Interviewer: The target is a bacterial DUF3224 domain-containing protein: MAGKQIGEFSLKFTTLISSPGPAGDVHRQVIWEGTSTGFGTVFTTTTYSGGSKSGTFSETGTAFLDNGGFLHAIGQGTYESTGTHRWHTTGFLQLSDGRRICHEGDIDLAERSWKGKVFEMS

The starting minibinder is: MLEEAKEELQKKAEEEIKEIKKEDPDVPAGYFFSIIDDEENGTYILQAIVTWSVNGKLRYAEFSASAKK

In silico complex, binder last:
Amino acid sequence: MAGKQIGEFSLKFTTLISSPGPAGDVHRQVIWEGTSTGFGTVFTTTTYSGGSKSGTFSETGTAFLDNGGFLHAIGQGTYESTGTHRWHTTGFLQLSDGRRICHEGDIDLAERSWKGKVFEMS
Amino acid sequence: MLEEAKEELQKKAEEEIKEIKKEDPDVPAGYFFSIIDDEENGTYILQAIVTWSVNGKLRYAEFSASAKK
């Protein structure tokens, strides 16, 4: 499904916001910052729905490109546990320049990291 | 018109998620909307994109509708 790998991303967890959800649950929102090959400095916000085993997330972000421009992204992804406070993720992003990319990665809470690969959607 | 298109695509996305979960009820699946301004035709192209994963790999489906500006 994913096309050619076009790079890698490496993000750090900065802030978690826990807020009341509509069904009495707790929504978790995380702000990540770091880099992504070909996209410069990235700030992205994910909002997670689901439990400790698996769930989904929405994603919005901005890439501040090395050439001085910027792109915005909006998308959706999944997470699935791979161990204690570790998750494998997939995501689909629609970029403001019309491109579509997907990413596959891993979250490690002990490192406060989210790292993975970026693929071109065709 | 845009709101009607969004409601229709939301219905399709939710139906797709139900079909996905028939195979495996535990699979996480969600969707989001993307809007494209089709200036040539004076319309918006609204897309709903459903995402889930199989064996750690992204799967997706998309539905589109046009709406008059």

Designer: All structures and outcomes here are model predictions, untested by experiment.

Interviewer: The first trial puts lysine in place of the binder's Arg59, a third-strand residue with no lasting target contact. Does that make a better binder?

Designer: No, it is predicted to be no different. Lysine only grazes target Met1. The starting design stays the parent, the best so far, on which changes are made.

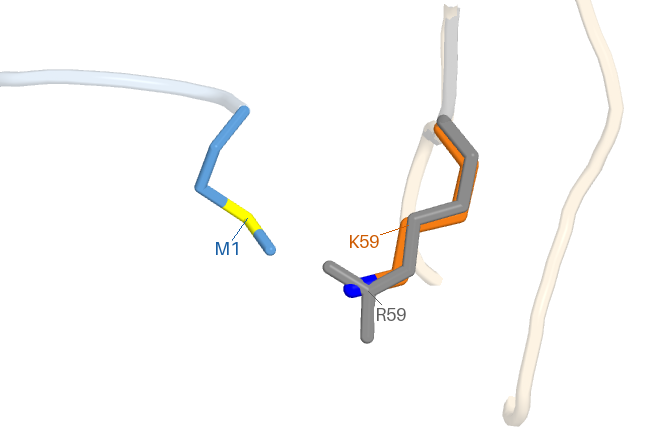
Lysine (orange) in place of Arg59 (gray), with target Met1 (blue). Here and below, any dashes link polar atoms that lie close in one sampled model; the description keeps to bonds found in a majority of the models.

Interviewer: Neighbouring Leu58 rests against target Thr90, Gly91, Phe92 and Cys102. With lysine in its place, which way does binding move?

Designer: Sharply downward in the prediction, with no reliable bound arrangement. Burying a charge in this largely nonpolar patch is probably costly.

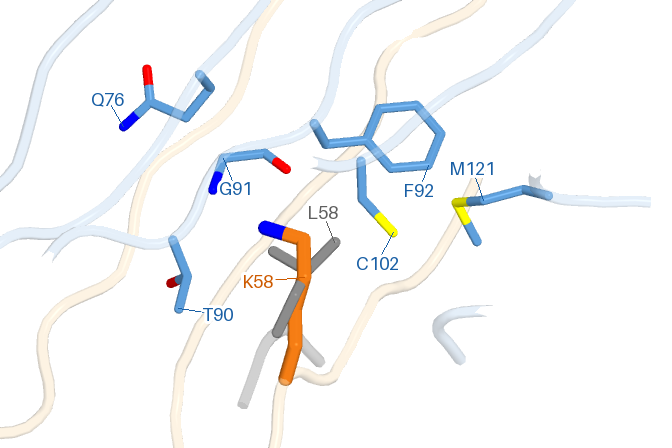
Lysine in place of Leu58, with target Thr90, Gly91, Phe92 and Cys102.

Interviewer: Next come leucine in place of Pro28, serine in place of Ala29 and glutamate in place of Gln47. In a binder loop, Pro28 meets target Gly55 and Thr78, and Ala29 brushes target Thr56. Second-strand Gln47 hydrogen-bonds to target Arg100. Does binding improve on the parent's?

Designer: No, predicted binding declines steeply. The binder cannot be placed with confidence, and no single change can be blamed.

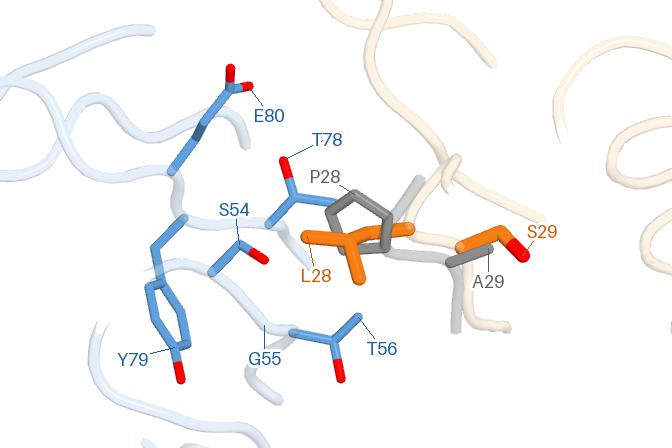
Leucine and serine in place of Pro28 and Ala29, with target Gly55, Thr56 and Thr78.

Interviewer: Suppose those changes at 28 and 47 come instead with asparagine in place of Trp52, which skims target Thr78 and Thr90. Is that a better binder?

Designer: No, a far worse one in the model, again without a dependable placement. Suspicion falls on the shared changes, though neither is isolated.

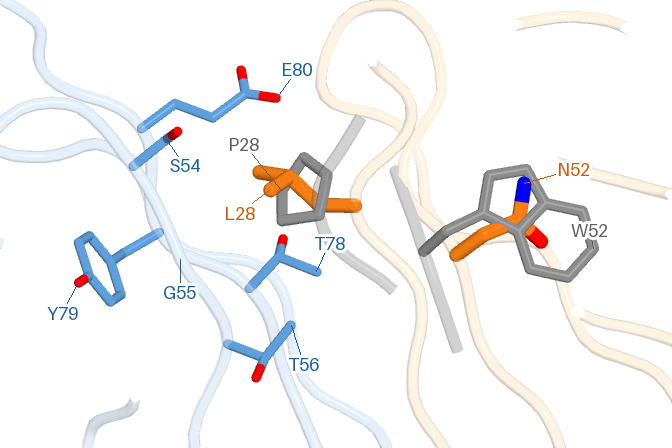
Leucine and asparagine in place of Pro28 and Trp52, with target Gly55 and Thr78.

Interviewer: First-strand Ser34 just reaches target Gln94. Where does binding go with valine in its place?

Designer: Upward, by prediction, and this becomes the parent. Valine settles against Gln94, which binder Phe32 releases, while Pro28 gains target Glu80. A compact, branched residue probably suits both the strand and the available space.

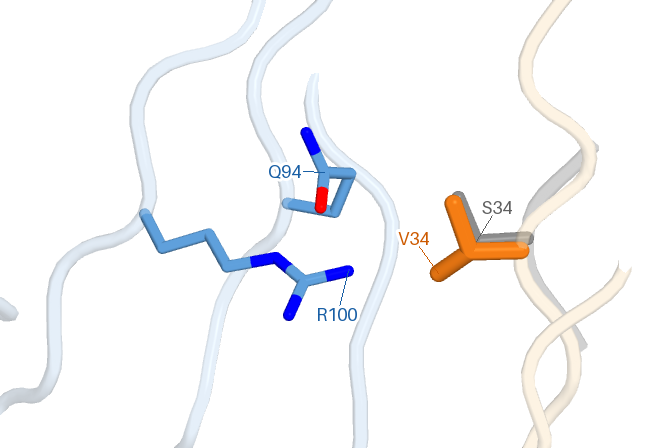
Valine in place of Ser34, with target Gln94 and Arg100.

Interviewer: Lys18, on the binder's helix, has no regular target partner. Does alanine in its place improve binding?

Designer: No, computed binding is on a par, and the parent stays. Alanine also lies outside the interface.

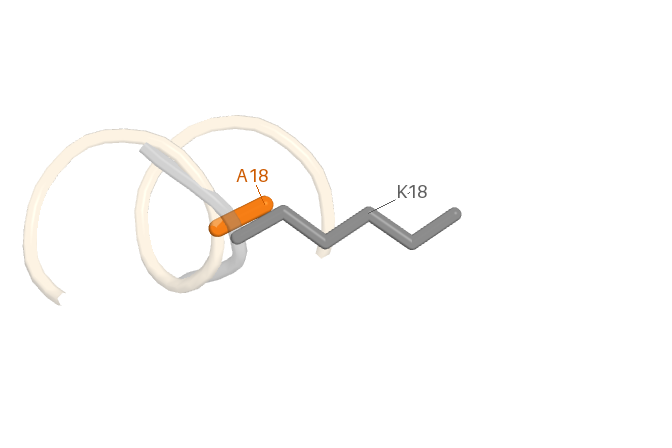
Alanine in place of Lys18, with no target residue nearby.

Interviewer: Now take methionine in place of Phe32, and valine in place of both Thr51 and Leu58, one change per strand. Phe32 covers target Ile74, Gly75, Gln76 and Phe92, and Thr51 shares the last two. Leu58 occupies its patch, with a backbone hydrogen bond to target Glu104. Is this binder better?

Designer: Yes, it is predicted to be, and all three carry forward. Met32 and Val51 keep the same partners. Val58 retains the hydrogen bond, trading packing against target Gly91 and Phe92 for Ala2 and Glu104, and Pro28 adds target Ser54. The nonpolar face may fit better, but the credit belongs to the set.

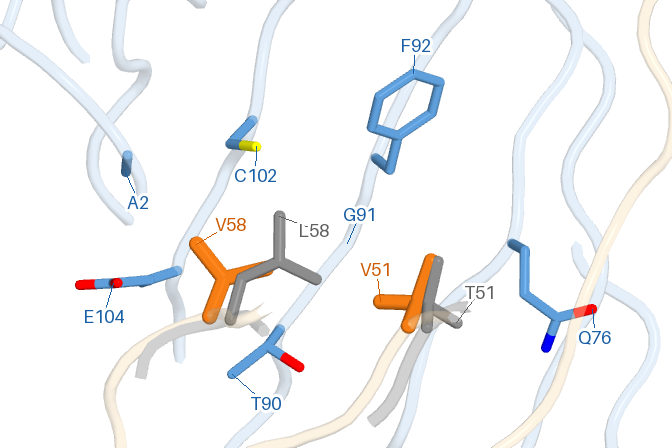
Valine in place of both Leu58 and Thr51, with target Gln76, Thr90, Phe92 and Cys102.

Interviewer: With aspartate in place of Gln47, the hydrogen-bond partner of target Arg100, which direction does binding take?

Designer: Upward in the model, giving a new parent. Aspartate forms a salt bridge with Arg100, and that charge pairing is the likely reason. Binder Tyr60 also gains a hydrogen bond to the backbone of target Met1, while Val58 leaves target Ala2.

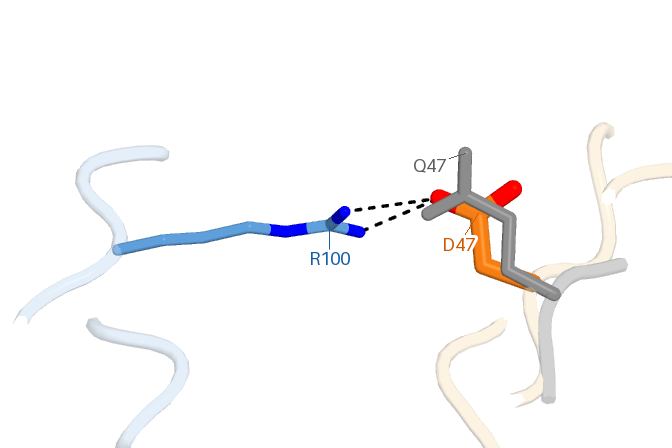
Aspartate in place of Gln47, with target Arg100.

Interviewer: Val34 leans on target Gln94. Does tyrosine in its place improve on the parent?

Designer: No, predicted binding declines. Tyrosine reaches target Ile74 as well as Gln94, but Tyr60 loses its bond to target Met1. The large ring may shift the binder.

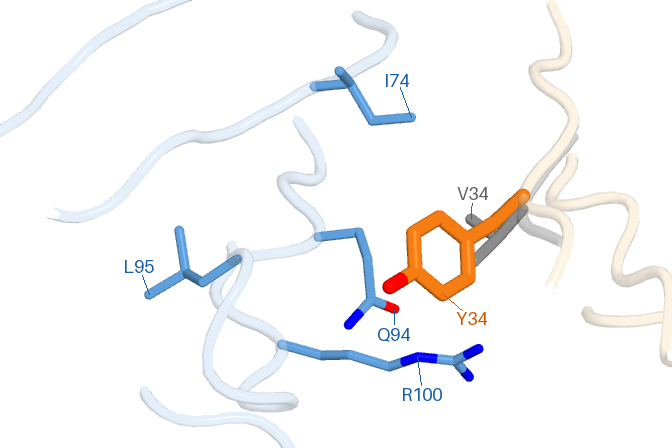
Tyrosine in place of Val34, with target Ile74 and Gln94.

Interviewer: Consider leucine in place of Gly56 and isoleucine in place of Glu62. The loop glycine's backbone hydrogen-bonds to target His88, and the third-strand glutamate forms a salt bridge with target Arg100. Do they make a better binder?

Designer: Yes, the model says so, and both enter the parent. Leu56 keeps the backbone bond and lies against target Glu80 and His88. Ile62 gives up the salt bridge, only brushing target Phe92, Arg100 and Met121. Pro28 loses target Glu80, and Met32 loses target Ile74. Added loop packing or less crowding of negative charge near binder Asp47 could explain the gain.

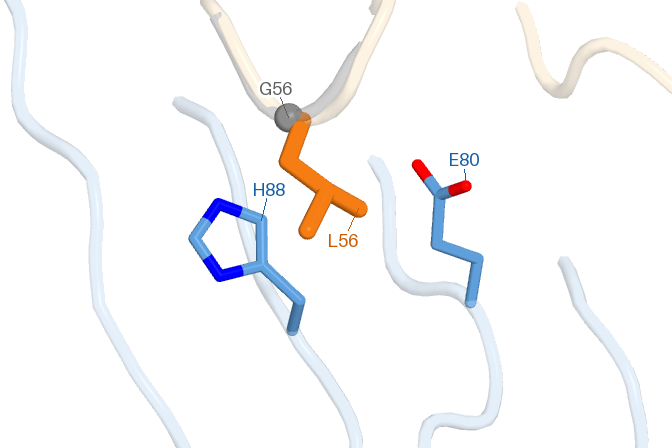
Leucine in place of Gly56, with target Glu80 and His88.

Interviewer: Ala29 lightly touches target Thr56 and Thr78. How does binding move with leucine in its place?

Designer: Downward, as computed. Leucine merely grazes Thr56. Met32 swaps target Phe92 for Ile74, and Val51 swaps target Gln76 for Gly91, suggesting that bulk here disturbs the central packing.

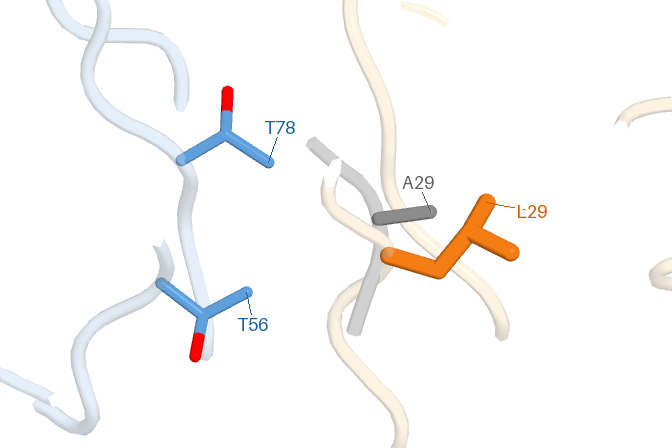
Leucine in place of Ala29, with target Thr56 and Thr78.

Interviewer: Next is aspartate in place of Ile36, which skims target Arg100, with glycine back in place of Leu56, which rests on target Glu80 and His88. Is binding improved?

Designer: No, it is predicted to be level, so the parent stands. Asp36 finds no stable partner, and Gly56 keeps only the backbone bond. Pro28 regains target Glu80, and Met32 trades target Phe92 for Ile74. The leucine side chain may be dispensable, though the paired change leaves that uncertain.

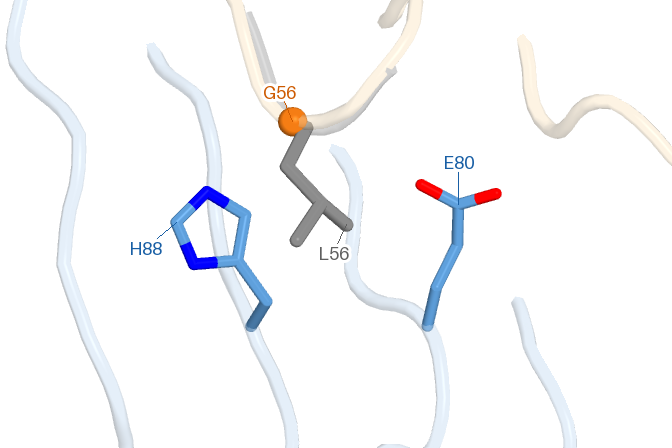
Glycine in place of Leu56, with target Glu80 and His88.

Interviewer: First-strand Gly30 makes faint contact with target Thr56 and Gln76. Does threonine in its place make a better binder?

Designer: No, a worse one by prediction. Threonine presses against target Thr56, Gln76 and Gly77 and hydrogen-bonds to Gln76, yet Met32 and Val51 switch partners just as they do with leucine at 29. The new contacts probably cost a better fit elsewhere.

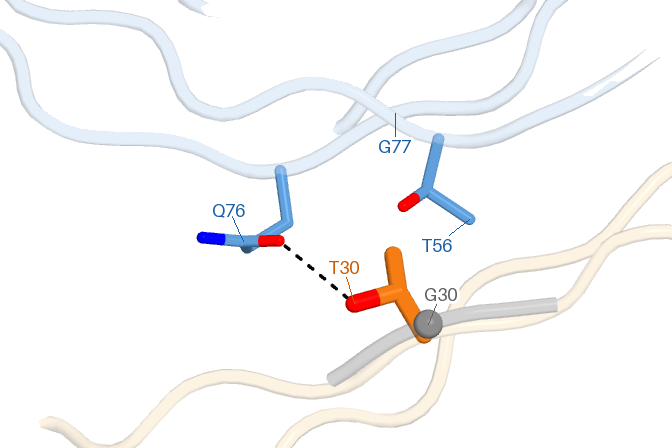
Threonine in place of Gly30, with target Thr56, Gln76 and Gly77.

Interviewer: Take threonine in place of Val34, leucine in place of Val51 and alanine in place of Ser53. Val34 meets target Gln94, Val51 meets target Gln76 and Phe92, and Ser53 hydrogen-bonds to target Glu80. Which way does binding go?

Designer: Far downward in the model, with no trustworthy placement. Alanine cannot make serine's side-chain bond, but any of the three could contribute.

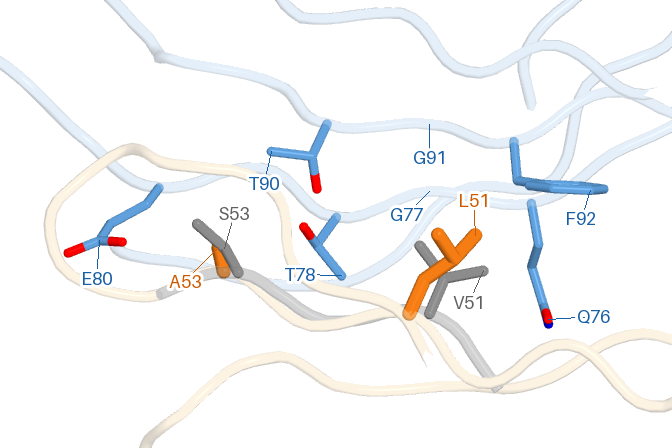
Leucine and alanine in place of Val51 and Ser53, with target Gln76, Glu80 and Phe92.

Interviewer: Does leucine in place of Val51 alone, over target Gln76 and Phe92, improve binding?

Designer: No, expected binding declines, though less than with all three changes. Leucine contacts target Gly77 and Gly91 instead. Met32 gains target Ile74 and Val58 target Ala2, but Tyr60 loses target Phe92. Leucine seems too long for this spot.

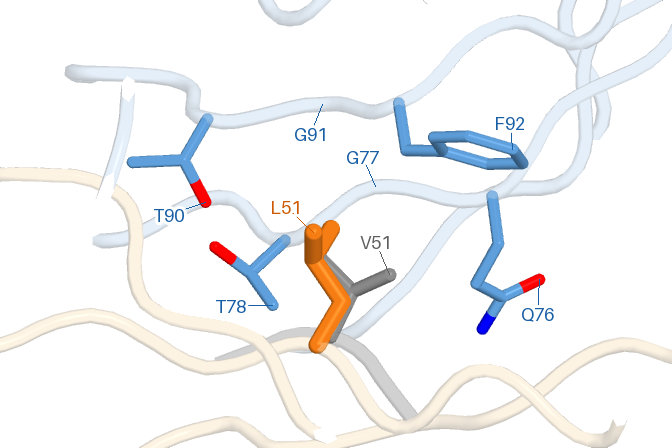
Leucine in place of Val51, with target Gln76, Gly77, Gly91 and Phe92.

Interviewer: Second-strand Ile49 sits on target Phe92. Is the binder better with glutamine in its place?

Designer: No, it is predicted to be far worse. Glutamine still touches Phe92 and hydrogen-bonds to target Gln94, while Tyr31 gains a backbone bond to target Gln76. However, Met32 loses target Phe92 and Tyr60 loses target Cys102. The extra bonds probably cannot repay putting a polar group amid nonpolar packing.

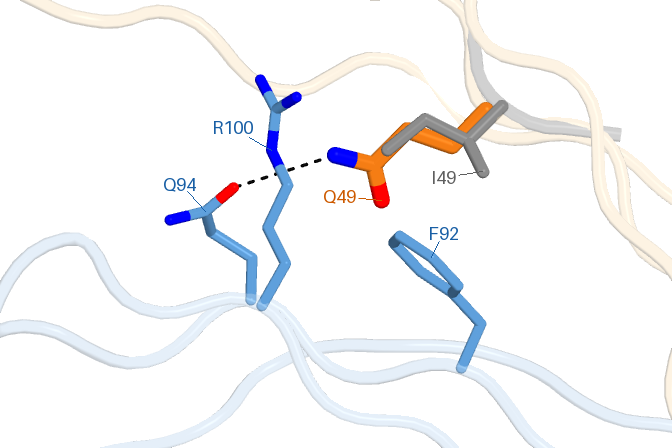
Glutamine in place of Ile49, with target Phe92, Gln94 and Arg100.

Interviewer: Which design is best overall?

Designer: The parent carrying Met32, Val34, Asp47, Val51, Leu56, Val58 and Ile62. Its predicted binding is far better than the start's, and its interface is modelled with confidence: MLEEAKEELQKKAEEEIKEIKKEDPDVPAGYMFVIIDDEENGTYILDAIVVWSVNLKVRYAIFSASAKK

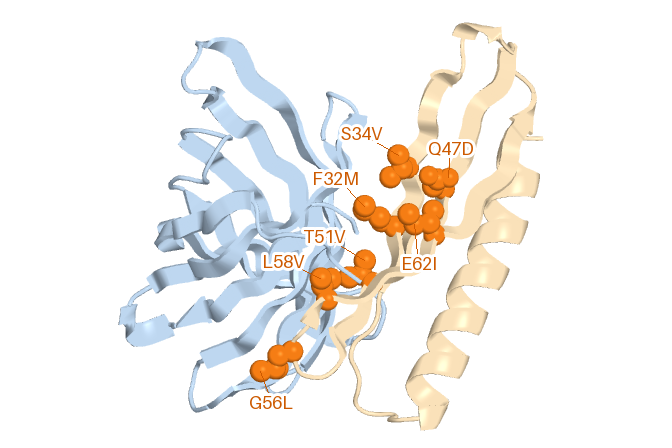
The final complex, with the target pale blue, the binder pale orange and the changed side chains as orange spheres.

Interviewer: What does this target want from a binder?

Designer: The predictions favor a nonpolar strand face over target Phe92 and Cys102, supplied by binder Met32, Ile49, Val51, Val58 and Tyr60. Around it, they favor a compact valine at 34 against target Gln94 and aspartate at 47 opposite target Arg100. The best design also keeps Pro28 against target Gly55 and Thr78, Ser53 bonded to target Glu80, and backbone bonds from 56 and 58 to target His88 and Glu104, though their separate worth is unknown.

The predictions disfavor lysine at 58 and glutamine at 49, suggesting both positions should stay nonpolar, and they disfavor extra bulk at 29, 30, 34 and 51. Preserving the packing around target Phe92 appears to matter more than adding new contacts.